# Mutating a nanobody against MraZ

The site on MraZ, a transcriptional regulator from Succinivibrionaceae, posed a problem of mixed chemistry. Its helices and loops set alanines, leucines and an isoleucine beside serines and glutamates, so a binder had to cover nonpolar surface without leaving buried polar groups unpaired.

Target sequence: MRSSLLLCGTSEIALDDKGRLAVPARYREILKDECCGECVITRSLFDPCLWLYPKTEWEIAAAALSSLPSLTDELCRSLQRLLLGSAVYVKMDGQSRILLPQELRSAGSISKKAVLIGMQNKFELWSEEILQQQRSRDIQMIADERATLLSHPELKNLKL

Starting nanobody: EVQVVESGGGLVQPGGSLRLSCAASGFSFENYLIVVGWYRQAPGNQHERVAIIAYGGATRYPDSVKGRFTISRDNAKNTGYLQMNSLKSEDTAVYYCAAADFLLPNYRYWGQGTQVTVSS

The two are predicted to dock like this:
Amino acid sequence: MRSSLLLCGTSEIALDDKGRLAVPARYREILKDECCGECVITRSLFDPCLWLYPKTEWEIAAAALSSLPSLTDELCRSLQRLLLGSAVYVKMDGQSRILLPQELRSAGSISKKAVLIGMQNKFELWSEEILQQQRSRDIQMIADERATLLSHPELKNLKL
Amino acid sequence: EVQVVESGGGLVQPGGSLRLSCAASGFSFENYLIVVGWYRQAPGNQHERVAIIAYGGATRYPDSVKGRFTISRDNAKNTGYLQMNSLKSEDTAVYYCAAADFLLPNYRYWGQGTQVTVSS
Repeated sequence: MRSSLLLCGTSEIALDDKGRLAVPARYREILKDECCGECVITRSLFDPCLWLYPKTEWEIAAAALSSLPSLTDELCRSLQRLLLGSAVYVKMDGQSRILLPQELRSAGSISKKAVLIGMQNKFELWSEEILQQQRSRDIQMIADERATLLSHPELKNLKL
Repeated sequence: EVQVVESGGGLVQPGGSLRLSCAASGFSFENYLIVVGWYRQAPGNQHERVAIIAYGGATRYPDSVKGRFTISRDNAKNTGYLQMNSLKSEDTAVYYCAAADFLLPNYRYWGQGTQVTVSS
């Protein structure tokens, strides 16, 4: 059985003066069912965006991070500091809004507009401007790597 | 082929015990990033996570099973376990093992499930 959680799609959202964002309607019941509306926001490891996890998915990530040999390995310690150290627990309110804390808004370069992208078990939360740049890079990478994509061991059996 | 396979389900009376096993093949539990979990689903219900265990042994349980269920893993044998004690009729469900790699969240390995029935 594959996981039933499949977050996908892109939504442009606005933040209010307090830094709250309304969760797009299509995700509200999924998040209520999956995690009672409880989420965790932290920094992405790989991209200039934030990660927003349903709490149940965050618990898997946090468990994996807790096992890293961070006392003796500087990279492992940096991963813990970045992900665990930046993590903030949030919950959808009665109007299905979540608060994006100021420190994380600064880290993600987010002010009044953001873009939420479903990425299977979590969301990415982007500045609109930075995402536009990233999408251009993504498109170019796929175009430049076309032959590698088609012969890639993990991708050659993909039916589109 | 990469897979996990559950075993050990069955019929048991209330108050009884069962031990479920989860055997992994095609990948290794000797990996800090692999988190093993047990989930259950009764007919008509959403699935519920009943336990997870990290490589280092840290565990989490929901209140519905805490104190009654114990997850463990033997990384050398690529096997996870769920010891279920003090079983109640409400524990009747299909139980699924899952293994997740934190760096590859798109690659979660789910088993086919094993039925646990608690009835007098």

All structures and binding changes here were computed, not measured. Residues are numbered sequentially along each chain, without an antibody numbering scheme.

## Step 1: Y to V at position 32, Y to F at 55, Y to P at 107, R to P at 108

This variant was predicted to bind far worse than the starting design, which remained the running best. Originally, binder Y32 rested on target P69, the Y55 backbone hydrogen-bonded to target S67, Y107 grazed target E154, and R108 formed a salt bridge with target E57. The variant could not be placed reliably. Two prolines may have distorted CDR3, but no mutation could be singled out.

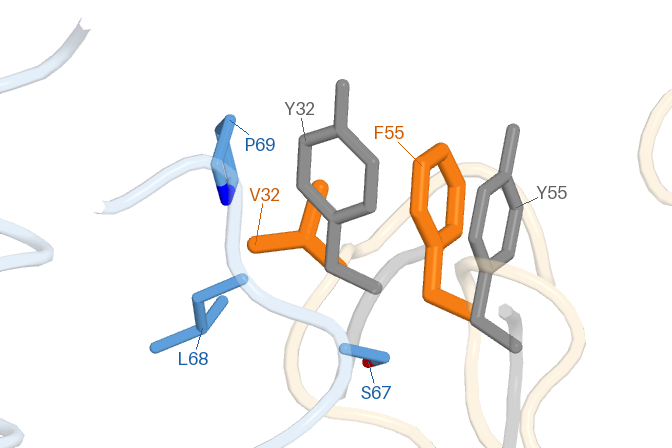
Y to V at position 32 and Y to F at 55 near target S67, L68 and P69, with old side chains gray, new ones orange and target residues blue. In every panel, a dashed line is a polar contact in that particular model; the description keeps to bonds found in a majority of the models.

## Step 2: Y to G at position 32, Y to R at 55, N to D at 106, R to M at 108

These mutations yielded a binder expected to grip far less firmly than the running best. Binder N106 had lain against target Q120, but no dependable pose revealed the new contacts. As in step 1, the ring at 32 and the charge facing target E57 were both removed, making either a plausible cause.

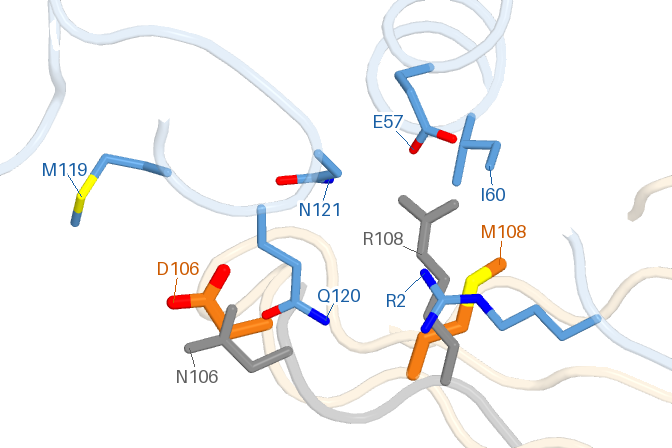
N to D at position 106 and R to M at 108, near target E57, Q120 and N121.

## Step 3: Y to H at position 55

The histidine variant kept about the same predicted affinity and was not adopted. The hydrogen bond to target S67 survived, presumably because it came from the backbone and needed no tyrosine ring. Binder Y107 gained a hydrogen bond to target E154 without evident benefit.

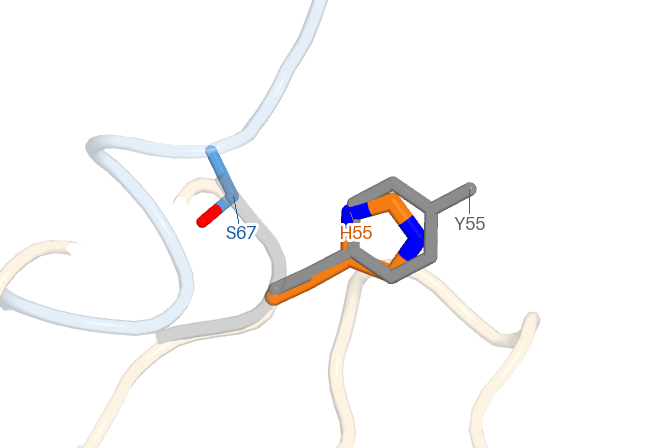
Y to H at position 55, beside target S67.

## Step 4: A to N at position 54

With asparagine here, the modelled complex seemed more tightly bound, and it became the running best. The CDR2 alanine had simply touched target A63. Asparagine kept that contact and hydrogen-bonded to the A63 backbone and to target S67, while binder G56 lost its backbone bond to that serine. The amide probably suited the polar groups along this helix, which a methyl could not satisfy.

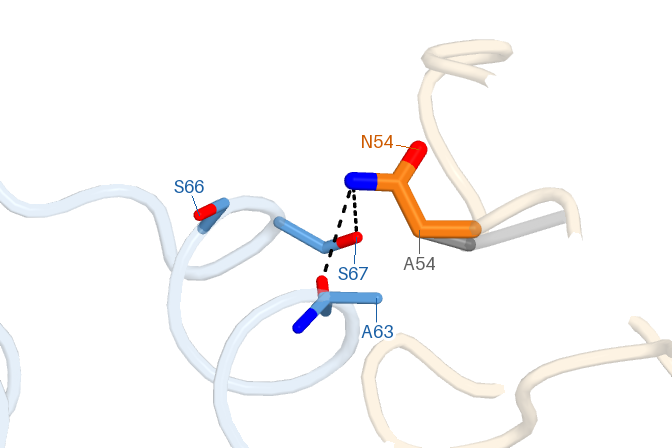
A to N at position 54, with target A63, S66 and S67.

## Step 5: Y to F at position 32

After this mutation, the binder was predicted to bind far more loosely. Binder Y32 had lain against target L68 and P69, whereas the phenylalanine variant found no trustworthy pose. Only a hydroxyl was removed, and those packing contacts did not explain so large a loss.

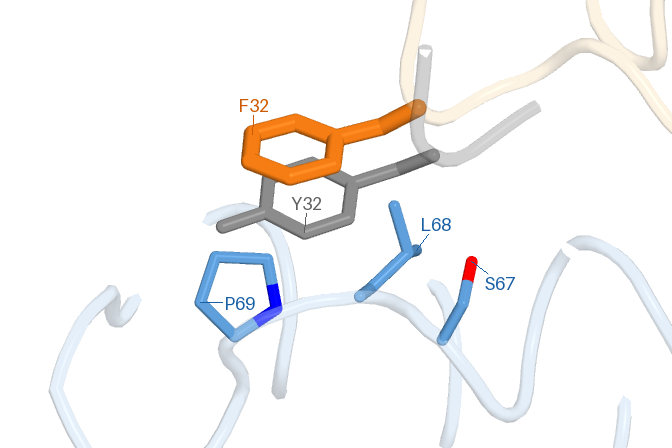
Y to F at position 32, near target S67, L68 and P69.

## Step 6: Y to L at position 107

The leucine variant was computed to bind about as well as the running best and was not kept. Neither side chain engaged the target consistently, which probably explained the tolerance. Binder N54 picked up some packing against target S67.

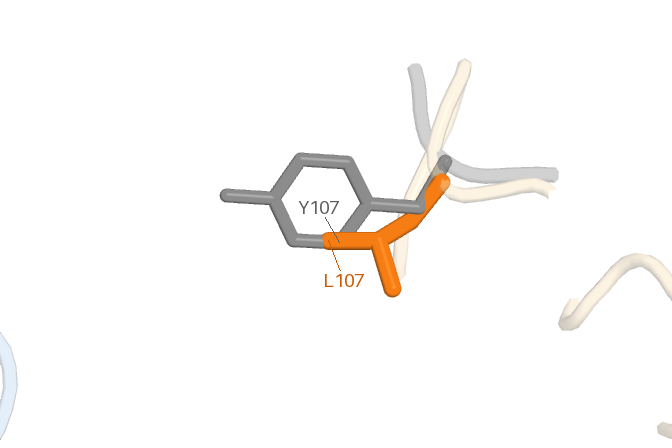
Y to L at position 107, with no target residue close enough to draw.

## Step 7: P to G at position 105

Glycine yielded a binder expected to grip about as firmly, leaving the running best unchanged. Both residues hydrogen-bonded to target N121 through their backbone, suggesting that the proline ring was dispensable. Binder N106 lost its packing against target Q120 at no apparent cost.

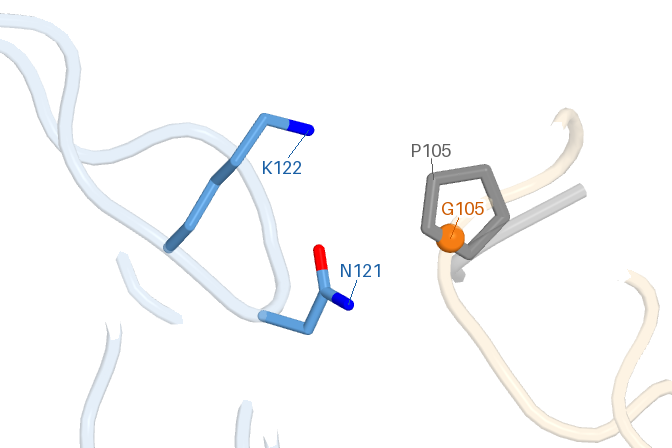
P to G at position 105, beside target N121 and K122.

## Step 8: F to Y at position 102

The tyrosine variant suffered a large loss of predicted affinity. Binder F102, in CDR3, had nestled among target L45, A61, A64, L65 and L83, and the variant had no reliable placement. An added hydroxyl may have crowded this nonpolar pocket or been buried without a partner.

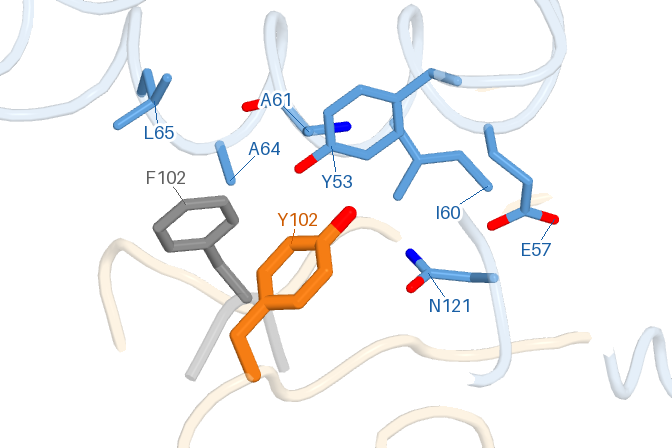
F to Y at position 102, among target Y53, A61, A64 and L65.

## Step 9: F to H at position 102

With histidine here, the modelled complex seemed far more loosely bound. No convincing arrangement replaced phenylalanine's contacts with the target's leucines and alanines. Since histidine is smaller than phenylalanine and tyrosine larger, added polarity was the simplest explanation for both losses.

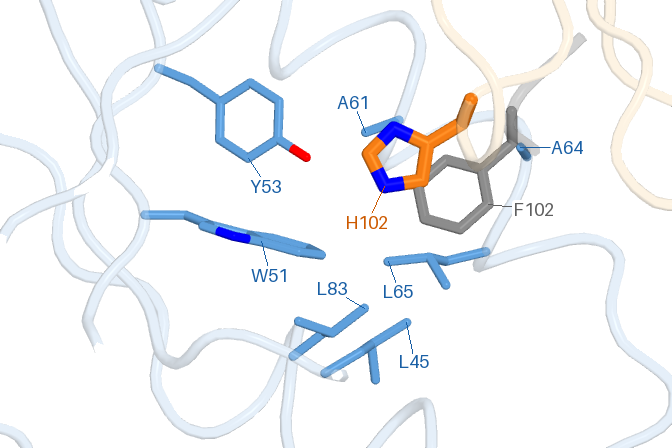
F to H at position 102, among target L45, W51, L65 and L83.

## Step 10: Y to H at position 55, G to N at 56, R to I at 60, N to G at 106

After these mutations, the binder was predicted to bind far tighter, and all four were carried forward. Binder N56 packed against target S67 and hydrogen-bonded to its backbone, where glycine had only brushed it, while H55 lost the backbone bond Y55 had made. Binder I60 still leaned on target E59, without arginine's salt bridge. G106 gave up a hydrogen bond and packing with target Q120.

Elsewhere, binder L33 gained contact with target A64 and L68, and binder I52 with target I60. A closer fit along the helix may have outweighed the lost polar bonds, though no single mutation could be credited.

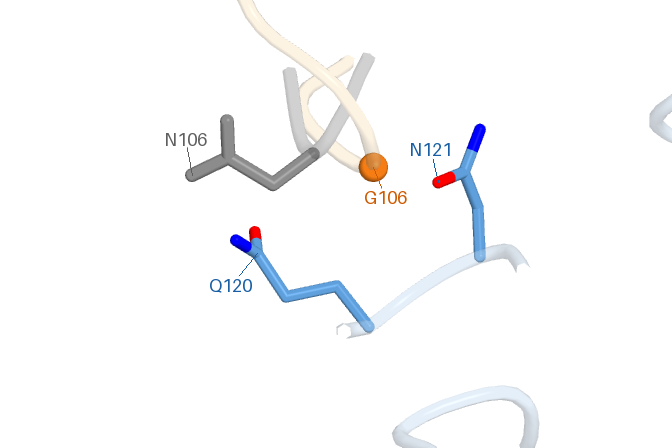
N to G at position 106, beside target Q120 and N121.

## Step 11: N to A at position 54, H to Y at 55, P to G at 105, G to N at 106

This variant was predicted to bind far worse than the new running best. Binder A54 lost the hydrogen bond to the target A63 backbone, Y32 lost a backbone bond to target S67, and N56 rearranged its bonds. G105 lacked proline's faint contacts. Binder Y55 regained its bond to target S67 and N106 met target Q120 and N121, without compensating. Step 4 made the loss of N54 a likely contributor, although it was not isolated here.

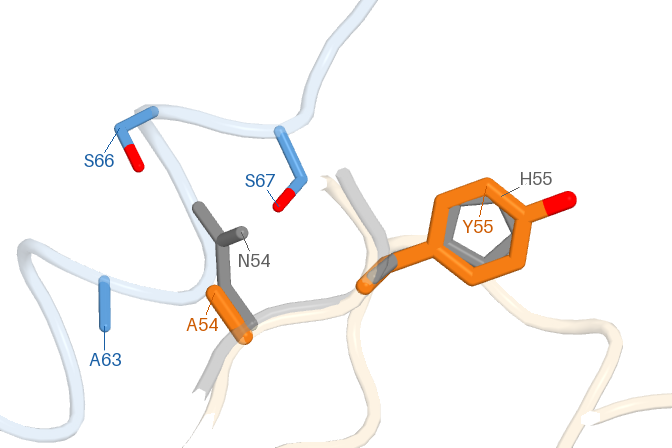
N to A at position 54 and H to Y at 55, with target A63, S66 and S67.

## Step 12: I to V at position 52

Valine yielded a binder expected to grip far less firmly than the running best. Binder I52 had pressed against target E59 and I60, and the variant could not be positioned with confidence. Being one carbon shorter, valine perhaps failed to fill the space against the helix.

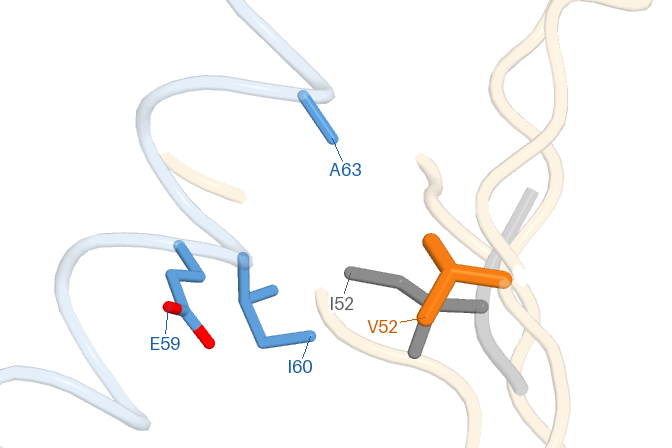
I to V at position 52, facing target E59, I60 and A63.

## Step 13: L to V at position 33, I to N at 60, F to M at 102, R to L at 108

This variant lost much of its predicted affinity. Binder L33 had covered target A64 and L68, binder I60 had met target E59, F102 had occupied the nonpolar pocket, and R108 had paired with target E57. With all of these altered and no credible pose, the loss could not be apportioned.

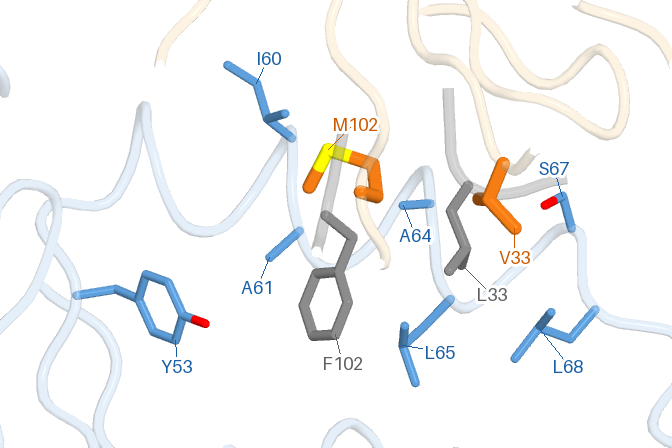
F to M at position 102 and L to V at 33, laid onto the earlier design's pose near target A61, A64, L65 and L68.

## Step 14: L to K at position 104

With lysine here, the modelled complex seemed more tightly bound, and it became the running best. Neither residue made lasting contact with the target, and binder Y32 lost its packing against target L68, so the contacts did not explain the gain. Lysine may simply have suited a solvent-facing position better.

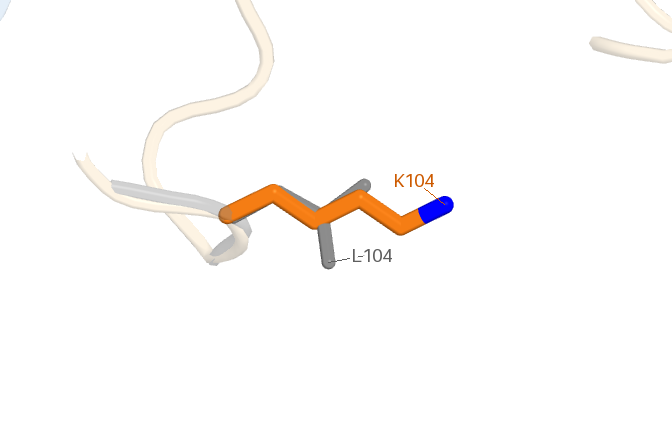
L to K at position 104, with no target residue close enough to draw.

## Step 15: L to I at position 33, I to V at 60, F to Y at 102, G to N at 106

After these mutations, the binder was expected to bind far more loosely. Binder L33 and I60 had touched target A64 and E59 respectively, F102 had sat in its pocket, and G106 had skimmed the target's loops. No dependable pose emerged. Tyrosine at 102, damaging alone in step 8, could have been enough to cause this.

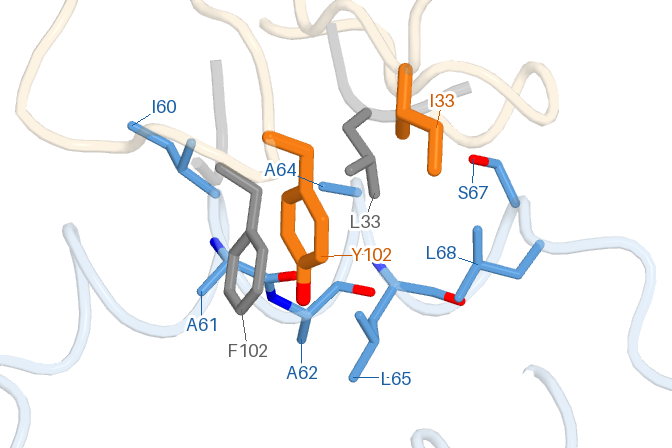
F to Y at position 102 and L to I at 33, laid onto the earlier design's pose near target A61, A64, L65 and L68.

## Step 16: I to L at position 52, A to V at 100, G to Y at 106, Y to W at 107

This variant was predicted to bind worse and was set aside. Binder L52 retained the contacts with target E59 and I60. Where smaller residues had hardly reached, V100 met target I60 and Y106 met target L6 and Q120. W107, like tyrosine, found no steady partner. Binder N54 and P105 also gained packing, so the contacts offered no clear reason for the decline.

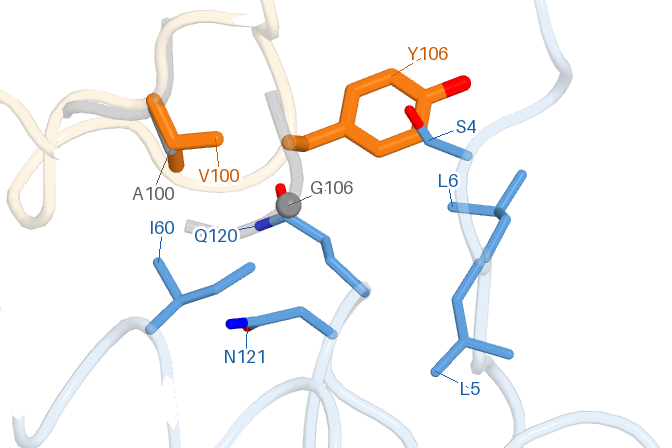
G to Y at position 106 and A to V at 100, near target L6, I60 and Q120.

## The resulting design

The best design came from step 14, with a confidently modelled interface and far better predicted binding than the start. It carried A to N at position 54, Y to H at 55, G to N at 56, R to I at 60, L to K at 104 and N to G at 106.

Final sequence: EVQVVESGGGLVQPGGSLRLSCAASGFSFENYLIVVGWYRQAPGNQHERVAIINHNGATIYPDSVKGRFTISRDNAKNTGYLQMNSLKSEDTAVYYCAAADFLKPGYRYWGQGTQVTVSS

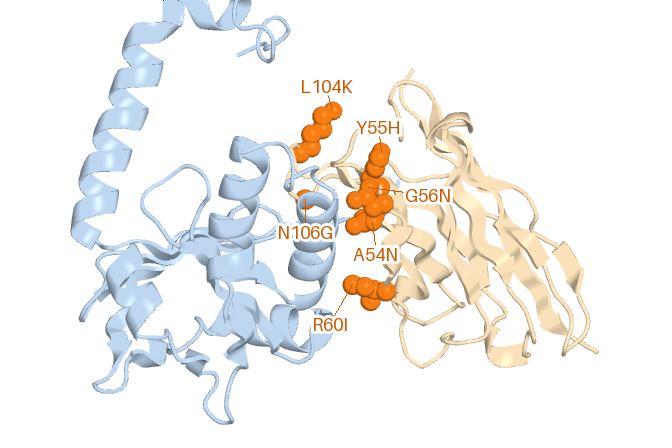
The final complex, with the target pale blue, the binder pale orange and side chains that differ from the start as orange spheres.

## What the predictions favored

The predictions favored a nonpolar core edged with hydrogen bonds. The clearest preferences were phenylalanine at binder position 102, among target L45, A61, L65 and L83; isoleucine at 52, against target E59 and I60; and tyrosine at 32, on target P69. Short amides at 54 and 56 reached the target backbone at A63 and S67, although only N54 was tested alone. Binder R49 and R108 formed salt bridges with target E59 and E57 respectively, but neither was isolated.

Binder positions 55, 105 and 107 tolerated the single mutations tried, and lysine was preferred to leucine at 104. The predictions argued against polar rings at 102, shortening I52, removing the Y32 hydroxyl, and assuming that more bulk or more contacts would mean tighter binding.